Mutating an antibody Fv against DNA topoisomerase I

The target is DNA topoisomerase I from Cellvibrionales, possibly a single domain of it: MTTHISAVNQKLVFARQLLRMLDAGGSSVSRTHQIAATAQSVAVQLHQAWFWHCRNIAEGYKLQDLESVTDGDSLVALLAKQGKCPGEAVELQTLQHDPNSWLSELLLAHKNIYLLPVVRKAEMDVDRLPIISLDGPAVVEWTIEAAQLWLQSLQELIDRHREMMIEF

The starting heavy (HC) and light (LC) variable domains, each numbered sequentially, are: VH: QVQLVQSGGGVVQPGRSLKLSCLASGYTISKHVMNWVKQRPGRGLEWIGRIKTLSGNTHYNQDFKDRFTISRDKSKNTLYLQMNSLRPEDTAVYYCARRKDFAFEDWGQGTLVTVSS VL: DIQMTQSPSTLSASVGDRVTITCKASENVGLLLSWYQQKPGKAPKLLIYGISKLQTGVPSRFSGSGSGTDFTLTISSLQPDDFATYYCGQLLGSDSTFGQGTKVEVK

Predicted complex (target, then binder):
Amino acid sequence: MTTHISAVNQKLVFARQLLRMLDAGGSSVSRTHQIAATAQSVAVQLHQAWFWHCRNIAEGYKLQDLESVTDGDSLVALLAKQGKCPGEAVELQTLQHDPNSWLSELLLAHKNIYLLPVVRKAEMDVDRLPIISLDGPAVVEWTIEAAQLWLQSLQELIDRHREMMIEF
Amino acid sequence: QVQLVQSGGGVVQPGRSLKLSCLASGYTISKHVMNWVKQRPGRGLEWIGRIKTLSGNTHYNQDFKDRFTISRDKSKNTLYLQMNSLRPEDTAVYYCARRKDFAFEDWGQGTLVTVSS
Amino acid sequence: DIQMTQSPSTLSASVGDRVTITCKASENVGLLLSWYQQKPGKAPKLLIYGISKLQTGVPSRFSGSGSGTDFTLTISSLQPDDFATYYCGQLLGSDSTFGQGTKVEVK
């Protein structure tokens, strides 16, 4: 049993617990902040699960330099140096670069947590807190629906990859 | 099981507008990328555009972006294609399609639009 | 735009023949290459996704191969039900695009 599998599982559990703890109470300003804080925290946990999953795949294919694996691109490139091109690695790389995939959206949302906000004054509402957004077309609205989709999609991907790797 | 049932086609005169519908069953469209595809009689498949149903974000083939608009109603589980300023070359079968990660996995039965005077 | 070029445009074959259809992308499409079958008056039907993965319910005589920009659909032993038009499609670009189609006809 590898520590990478345990790290992935831990982050998935953390994401589920965050969503479960979200209060189902009535609408309020506090509710809006709870939703945003929860969705951002879920994105952080799922980004970490994805990161460790890339390393879990690398470890399963006996890559020597696991610490250099940081994403789908490094995973594919480093495995190629050892003459290997597993479908799981190519799938992660493909999803990372597909602008329509749930993975690229998760990664963009996670990146946006660390960028300075842009407030659009013309859209401000008296009963609504400003939504922090990025410049240009990449506007992230933090919703429970998005966080649930990312969790479900990542869990399904990981389960399918683990099943493929058991067959080795 | 997923089904996409289309409606709203017909014969229209040039310059008119038409709105096509695509009703989904067996899943909630809000979790998927939905697409429209055009096929002129005896011709190949031409992608029109897609909507990320959860956010409402759209992207269009340049040839259609000025006249065609993709929208959805999450409460009715329905995808729409609004076609304006119709031309004879818009005569085609129009398909809605659900994208699951790597392919257009599910297709509607198609809706014929005929633009003639 | 990623352009998809299929060949041949038309192919005459007999039942039992091995049929090969090729598709070339103008850029690397990763795993986002798929094959569709279309019969007259019907919607396209997904055959192959992820370059080589067989969709549920599709006969095993269909197979997909290739990588990067060059892809192949193979029908190992053509059956009467296989006379149709076949399309490749890519989903990596901002626009999705299809090959122009290959019609497989009775010889």

Every structure here is computed, and every verdict on binding comes from evaluating those models, not from measurement.

1. What follows from R to G at HC position 99 (CDR-H3) together with L to Y at LC position 32 (CDR-L1)? The arginine forms a salt bridge with target D98, and the leucine lies against target T94 and D98. Prediction: the variant severely underperforms the starting design in silico and cannot be placed reliably. The missing salt bridge, the bulkier ring or both could be responsible.

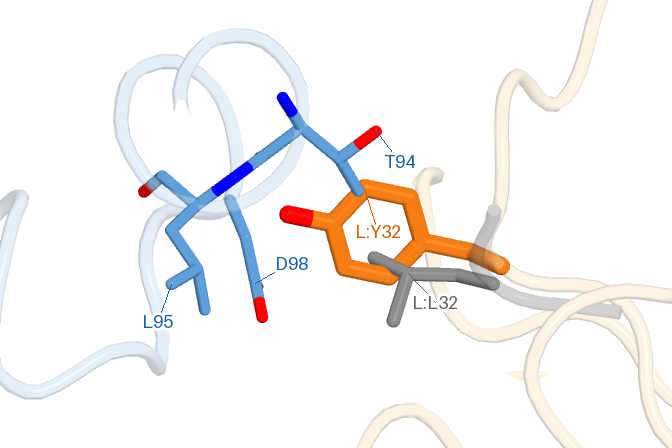
L to Y at LC position 32, overlaid on the earlier pose near target T94, L95 and D98, with the old side chain gray, the new orange and the target blue. Dashes in these pictures mark polar contacts in a single prediction; some don't hold up in repeat predictions, and the text doesn't count them.

2. How does K to T at HC position 52 (CDR-H2) fare? The lysine hydrogen-bonds to the target's P99 backbone, contacts its N100 and forms a salt bridge with its E105. Prediction: binding is greatly impaired, and no trustworthy pose emerges. Short, uncharged threonine probably cannot reach these partners.

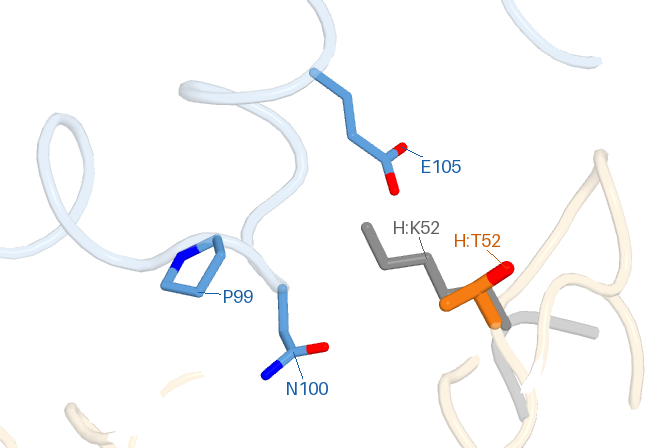
K to T at HC position 52, overlaid on the earlier pose near target P99, N100 and E105.

3. What about D to T at HC position 101 (CDR-H3), where the aspartate grazes target D98 and W102? Prediction: the mutation is neutral. Threonine makes no lasting contact, which suggests a peripheral position. The starting design remains the current lead.

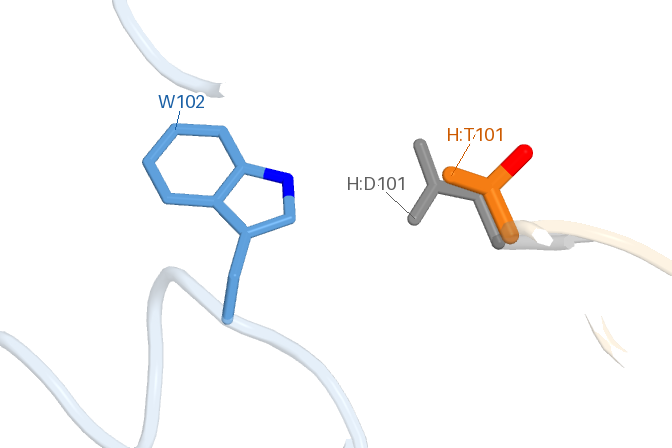
D to T at HC position 101, with target W102.

4. What if F to Y at HC position 102 (CDR-H3) accompanies L to T at LC position 32? The phenylalanine rests against target E91 and L95, the leucine against target T94 and D98. Prediction: the pair improves binding and becomes the current lead. Tyrosine stays against E91 and hydrogen-bonds to it, while threonine only brushes T94. A hydroxyl suits that carboxylate, but neither mutation is tested alone, so the credit cannot be assigned.

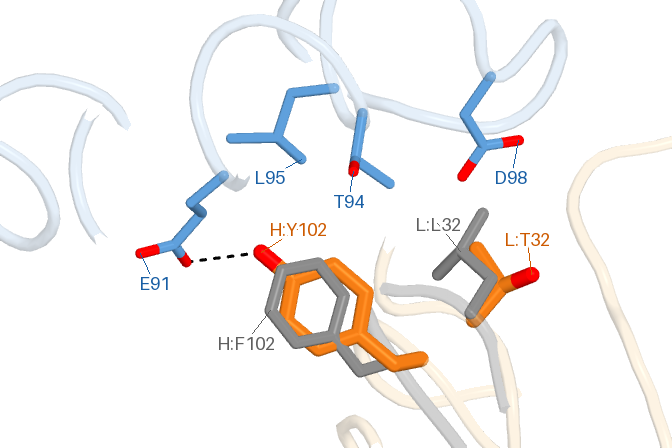
F to Y at HC position 102 and L to T at LC position 32, with target E91, T94, L95 and D98.

5. How do D to E at HC position 101 and L to K at LC position 92 (CDR-L3) work together? The aspartate skims target D98, and the leucine sits against target H97 and D98. Prediction: the combination is strongly deleterious, leaving the pose uncertain. Since HC position 101 tolerates threonine, the lost leucine contact is the likelier cause, though this is unproven.

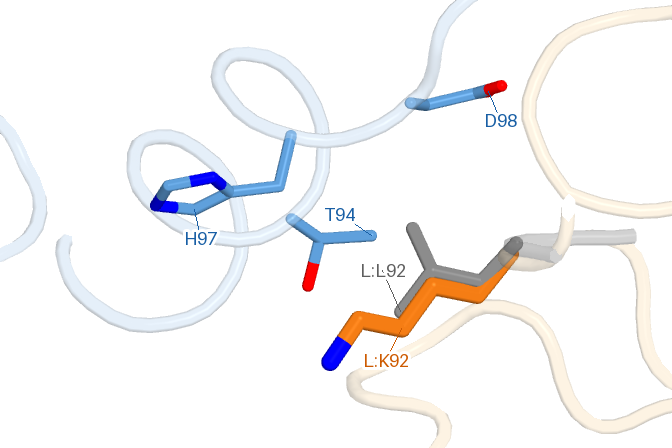
L to K at LC position 92, with target T94, H97 and D98.

6. What comes of G to L at LC position 30 (CDR-L1), where glycine hardly meets target T94? Prediction: this variant outperforms the current lead in silico and replaces it. Leucine settles against target Q93, T94 and H97, and HC Y102 gains contact with T94. The nonpolar side chain probably covers helix surface that glycine leaves open.

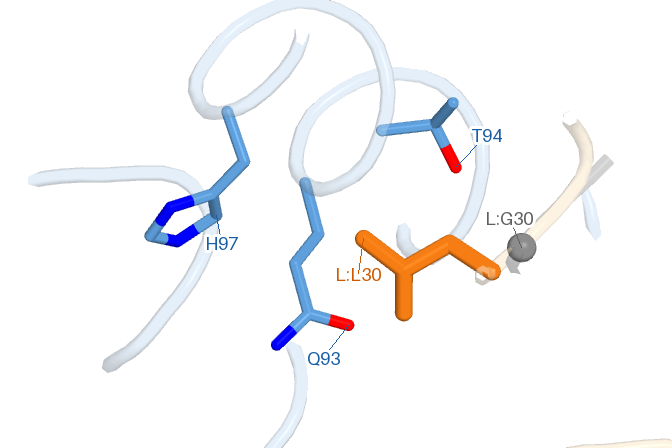
G to L at LC position 30, with target Q93, T94 and H97.

7. Consider K to L at HC position 52: what happens when leucine faces the lysine's target partners, P99, N100 and E105? Prediction: binding is sharply impaired. Leucine still touches N100 and E105, but the hydrogen bond and salt bridge vanish. Nonpolar contact apparently cannot replace the amino group.

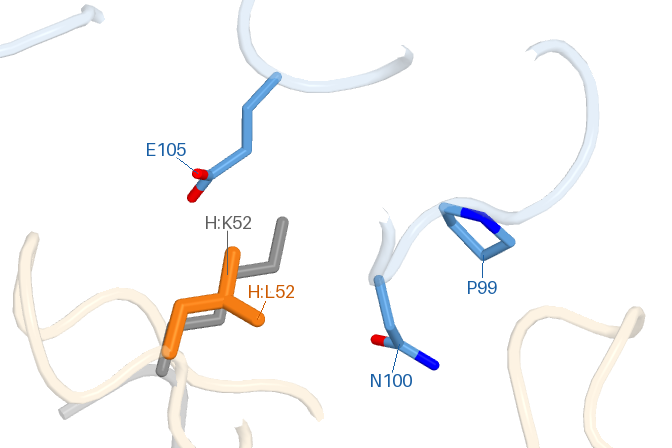
K to L at HC position 52, with target P99, N100 and E105.

8. What is the effect of N to S at HC position 57 (CDR-H2), where asparagine leans on target A138? Prediction: the variant is level with the current lead, which is retained. Serine has no persistent partner, so the A138 contact seems to contribute little.

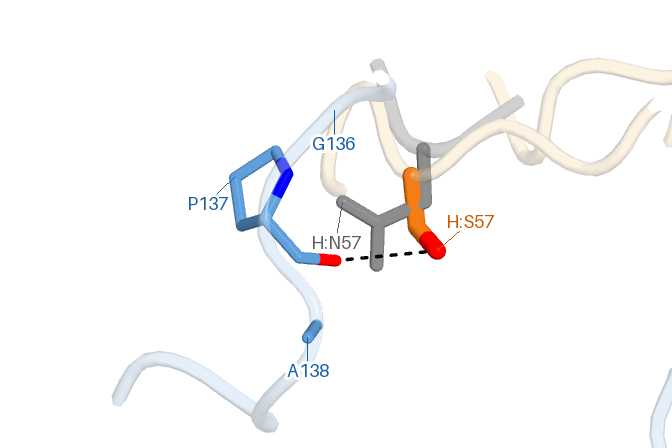
N to S at HC position 57, with target G136, P137 and A138.

9. How does L to Y at LC position 31 (CDR-L1) compare? The leucine nestles against target V90, E91 and T94, and its backbone hydrogen-bonds to T94. Prediction: the mutation is deleterious. Tyrosine preserves all these interactions and also reaches target G87, so the contacts do not explain the decline.

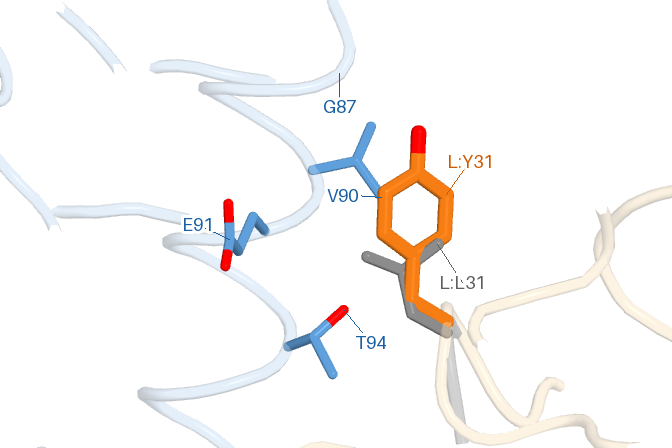
L to Y at LC position 31, with target G87, V90, E91 and T94.

10. What does a charge reversal do, D to R at HC position 101, where aspartate just skirts target D98? Prediction: it is neutral and is not adopted. Arginine comes near the like charge of target R160 without evident cost, again suggesting a permissive position.

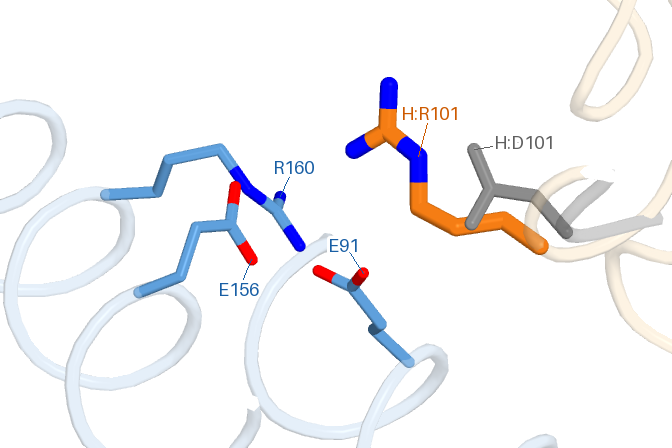
D to R at HC position 101, with target E91, E156 and R160.

11. What about K to H at HC position 52, putting a polar ring where lysine engages target P99, N100 and E105? Prediction: the variant underperforms by a wide margin in silico. Histidine scarcely reaches those residues. HC T53 gains a hydrogen bond to E105, and HC L54 trades target E145 for E105 and W150, evidently without compensating. Like threonine and leucine, histidine lacks lysine's long reach and dependable charge, the probable common cause.

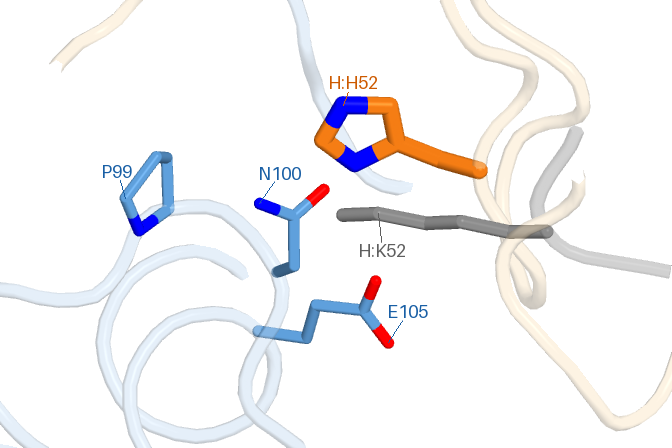
K to H at HC position 52, with target P99, N100 and E105.

12. What follows from G to Q at LC position 93 (CDR-L3), where glycine lightly touches target P99? Prediction: the mutation impairs binding. Glutamine makes only faint contact with target P99 and N100, which leaves the loss unexplained. Perhaps the loop needs glycine's flexibility.

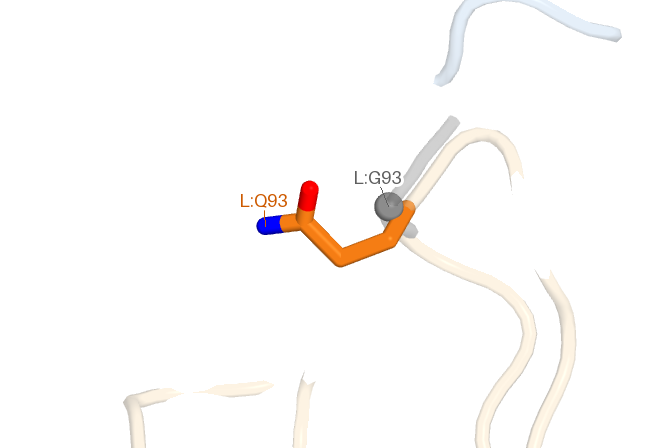
G to Q at LC position 93, with no target residue near enough to draw.

13. How does L to D at LC position 30 fare, given that the leucine covers target Q93, T94 and H97? Prediction: it is highly deleterious. Aspartate keeps T94 and hydrogen-bonds to H97, but loses Q93. Nonpolar coverage appears to matter more here, and partly burying a charge may add a penalty.

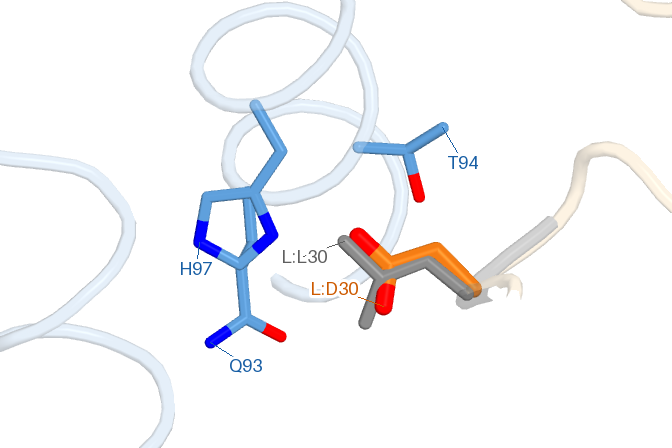
L to D at LC position 30, with target Q93, T94 and H97.

14. What happens with R to Y at HC position 99, where arginine forms a salt bridge with target D98 and contacts target N100? Prediction: the mutation is beneficial, and the variant becomes the current lead. Tyrosine hydrogen-bonds to D98 and lies against both residues. The pose shifts: LC T32 reaches D98, HC R50 exchanges its hydrogen bond to N100 for contact with target P99, and HC K52 loses target E105, salt bridge included. A ring with a hydroxyl may fit this loop better, although the rearrangement could also contribute.

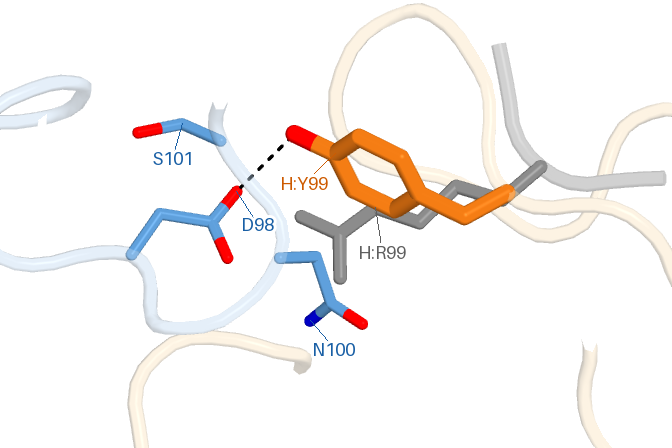
R to Y at HC position 99, with target D98, N100 and S101.

15. What do S to L at HC position 55 and N to L at HC position 57 do to CDR-H2? The serine grazes target E105, and the asparagine now has no regular partner. Prediction: the pair is neutral, so the current lead stands. HC L55 meets target E105, L108 and V140, while HC L57 meets target L108 and A138. The added contacts bring no net benefit, perhaps because they lie at the rim.

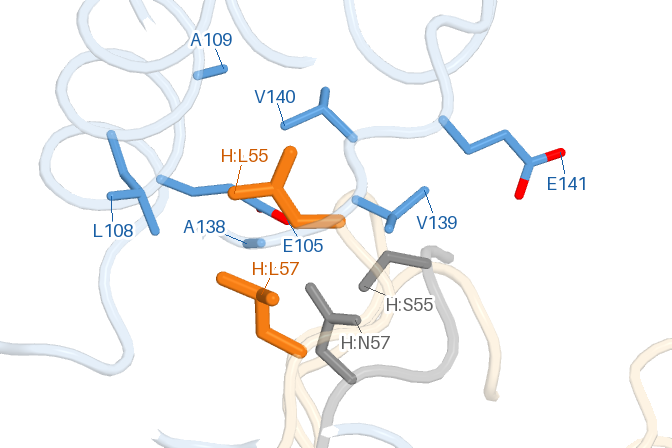
S to L at HC position 55 and N to L at HC position 57, with target E105, L108, A109 and A138 to E141.

16. What results from R to L at HC position 50 (CDR-H2) with Y to W at HC position 99? The arginine rests on target P99, while the tyrosine hydrogen-bonds to target D98 and contacts D98 and N100. Prediction: the variant underperforms the current lead in silico. The pose moves, with leucine against target P99 and N100, and tryptophan still bonding to D98 but lying against target N100 and S101. HC N35 gains a hydrogen bond to N100, while HC K52 touches N100 and bonds to the S101 backbone. These contacts do not explain the decline, and neither mutation can be singled out.

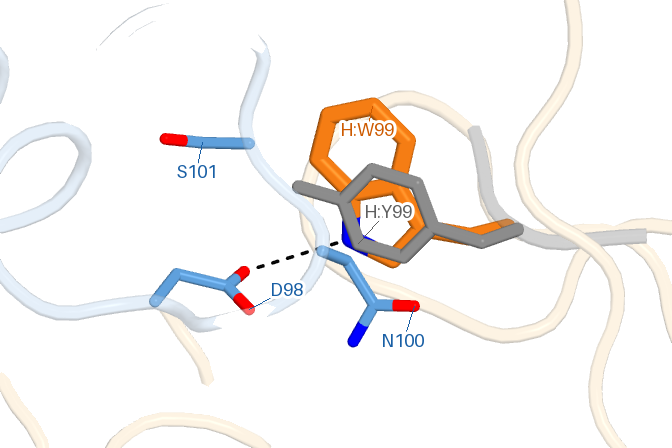
Y to W at HC position 99, with target D98, N100 and S101.

The best design is variant 14, which far outperforms the start in silico and has a confidently modelled interface. It carries R to Y at HC position 99, F to Y at HC position 102, G to L at LC position 30 and L to T at LC position 32: VH: QVQLVQSGGGVVQPGRSLKLSCLASGYTISKHVMNWVKQRPGRGLEWIGRIKTLSGNTHYNQDFKDRFTISRDKSKNTLYLQMNSLRPEDTAVYYCARYKDYAFEDWGQGTLVTVSS VL: DIQMTQSPSTLSASVGDRVTITCKASENVLLTLSWYQQKPGKAPKLLIYGISKLQTGVPSRFSGSGSGTDFTLTISSLQPDDFATYYCGQLLGSDSTFGQGTKVEVK

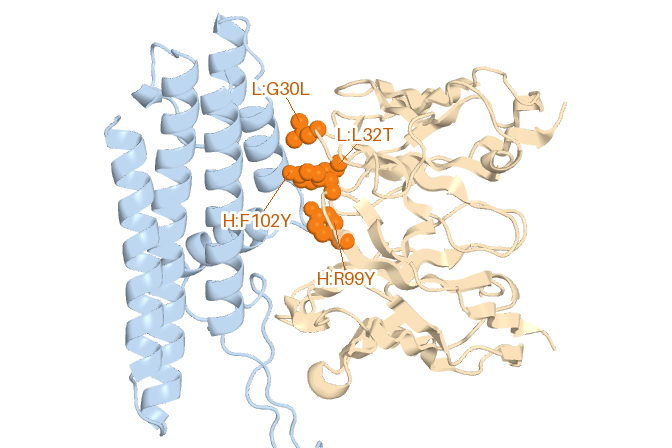
The final complex, with the target pale blue, the binder pale orange and the mutated side chains as orange spheres.

What, then, does this target want? Along its helix from V90 to H97, the predictions favor leucine cover: LC L30 on Q93 and T94, LC L31 on V90, E91 and T94, and LC L92 on H97 and neighbouring D98. At the target's acidic residues they favor tyrosines that combine ring contact with a hydrogen bond, HC Y99 for D98 and HC Y102 for E91, the latter tested only alongside LC T32.

At the target's P99 backbone, they favor the long hydrogen-bond donor HC K52, though its replacements all precede the shift in pose. HC R50 also touches P99, HC V33 and the LC L91 backbone engage target N100, and HC L54 rests on target E145 and A146.

The predictions argue against threonine, leucine or histidine at HC position 52, and against aspartate at LC position 30, tyrosine at LC position 31 and glutamine at LC position 93. The mutations tried at HC positions 55, 57 and 101 offer no predicted gain, and extra contacts alone do not ensure one.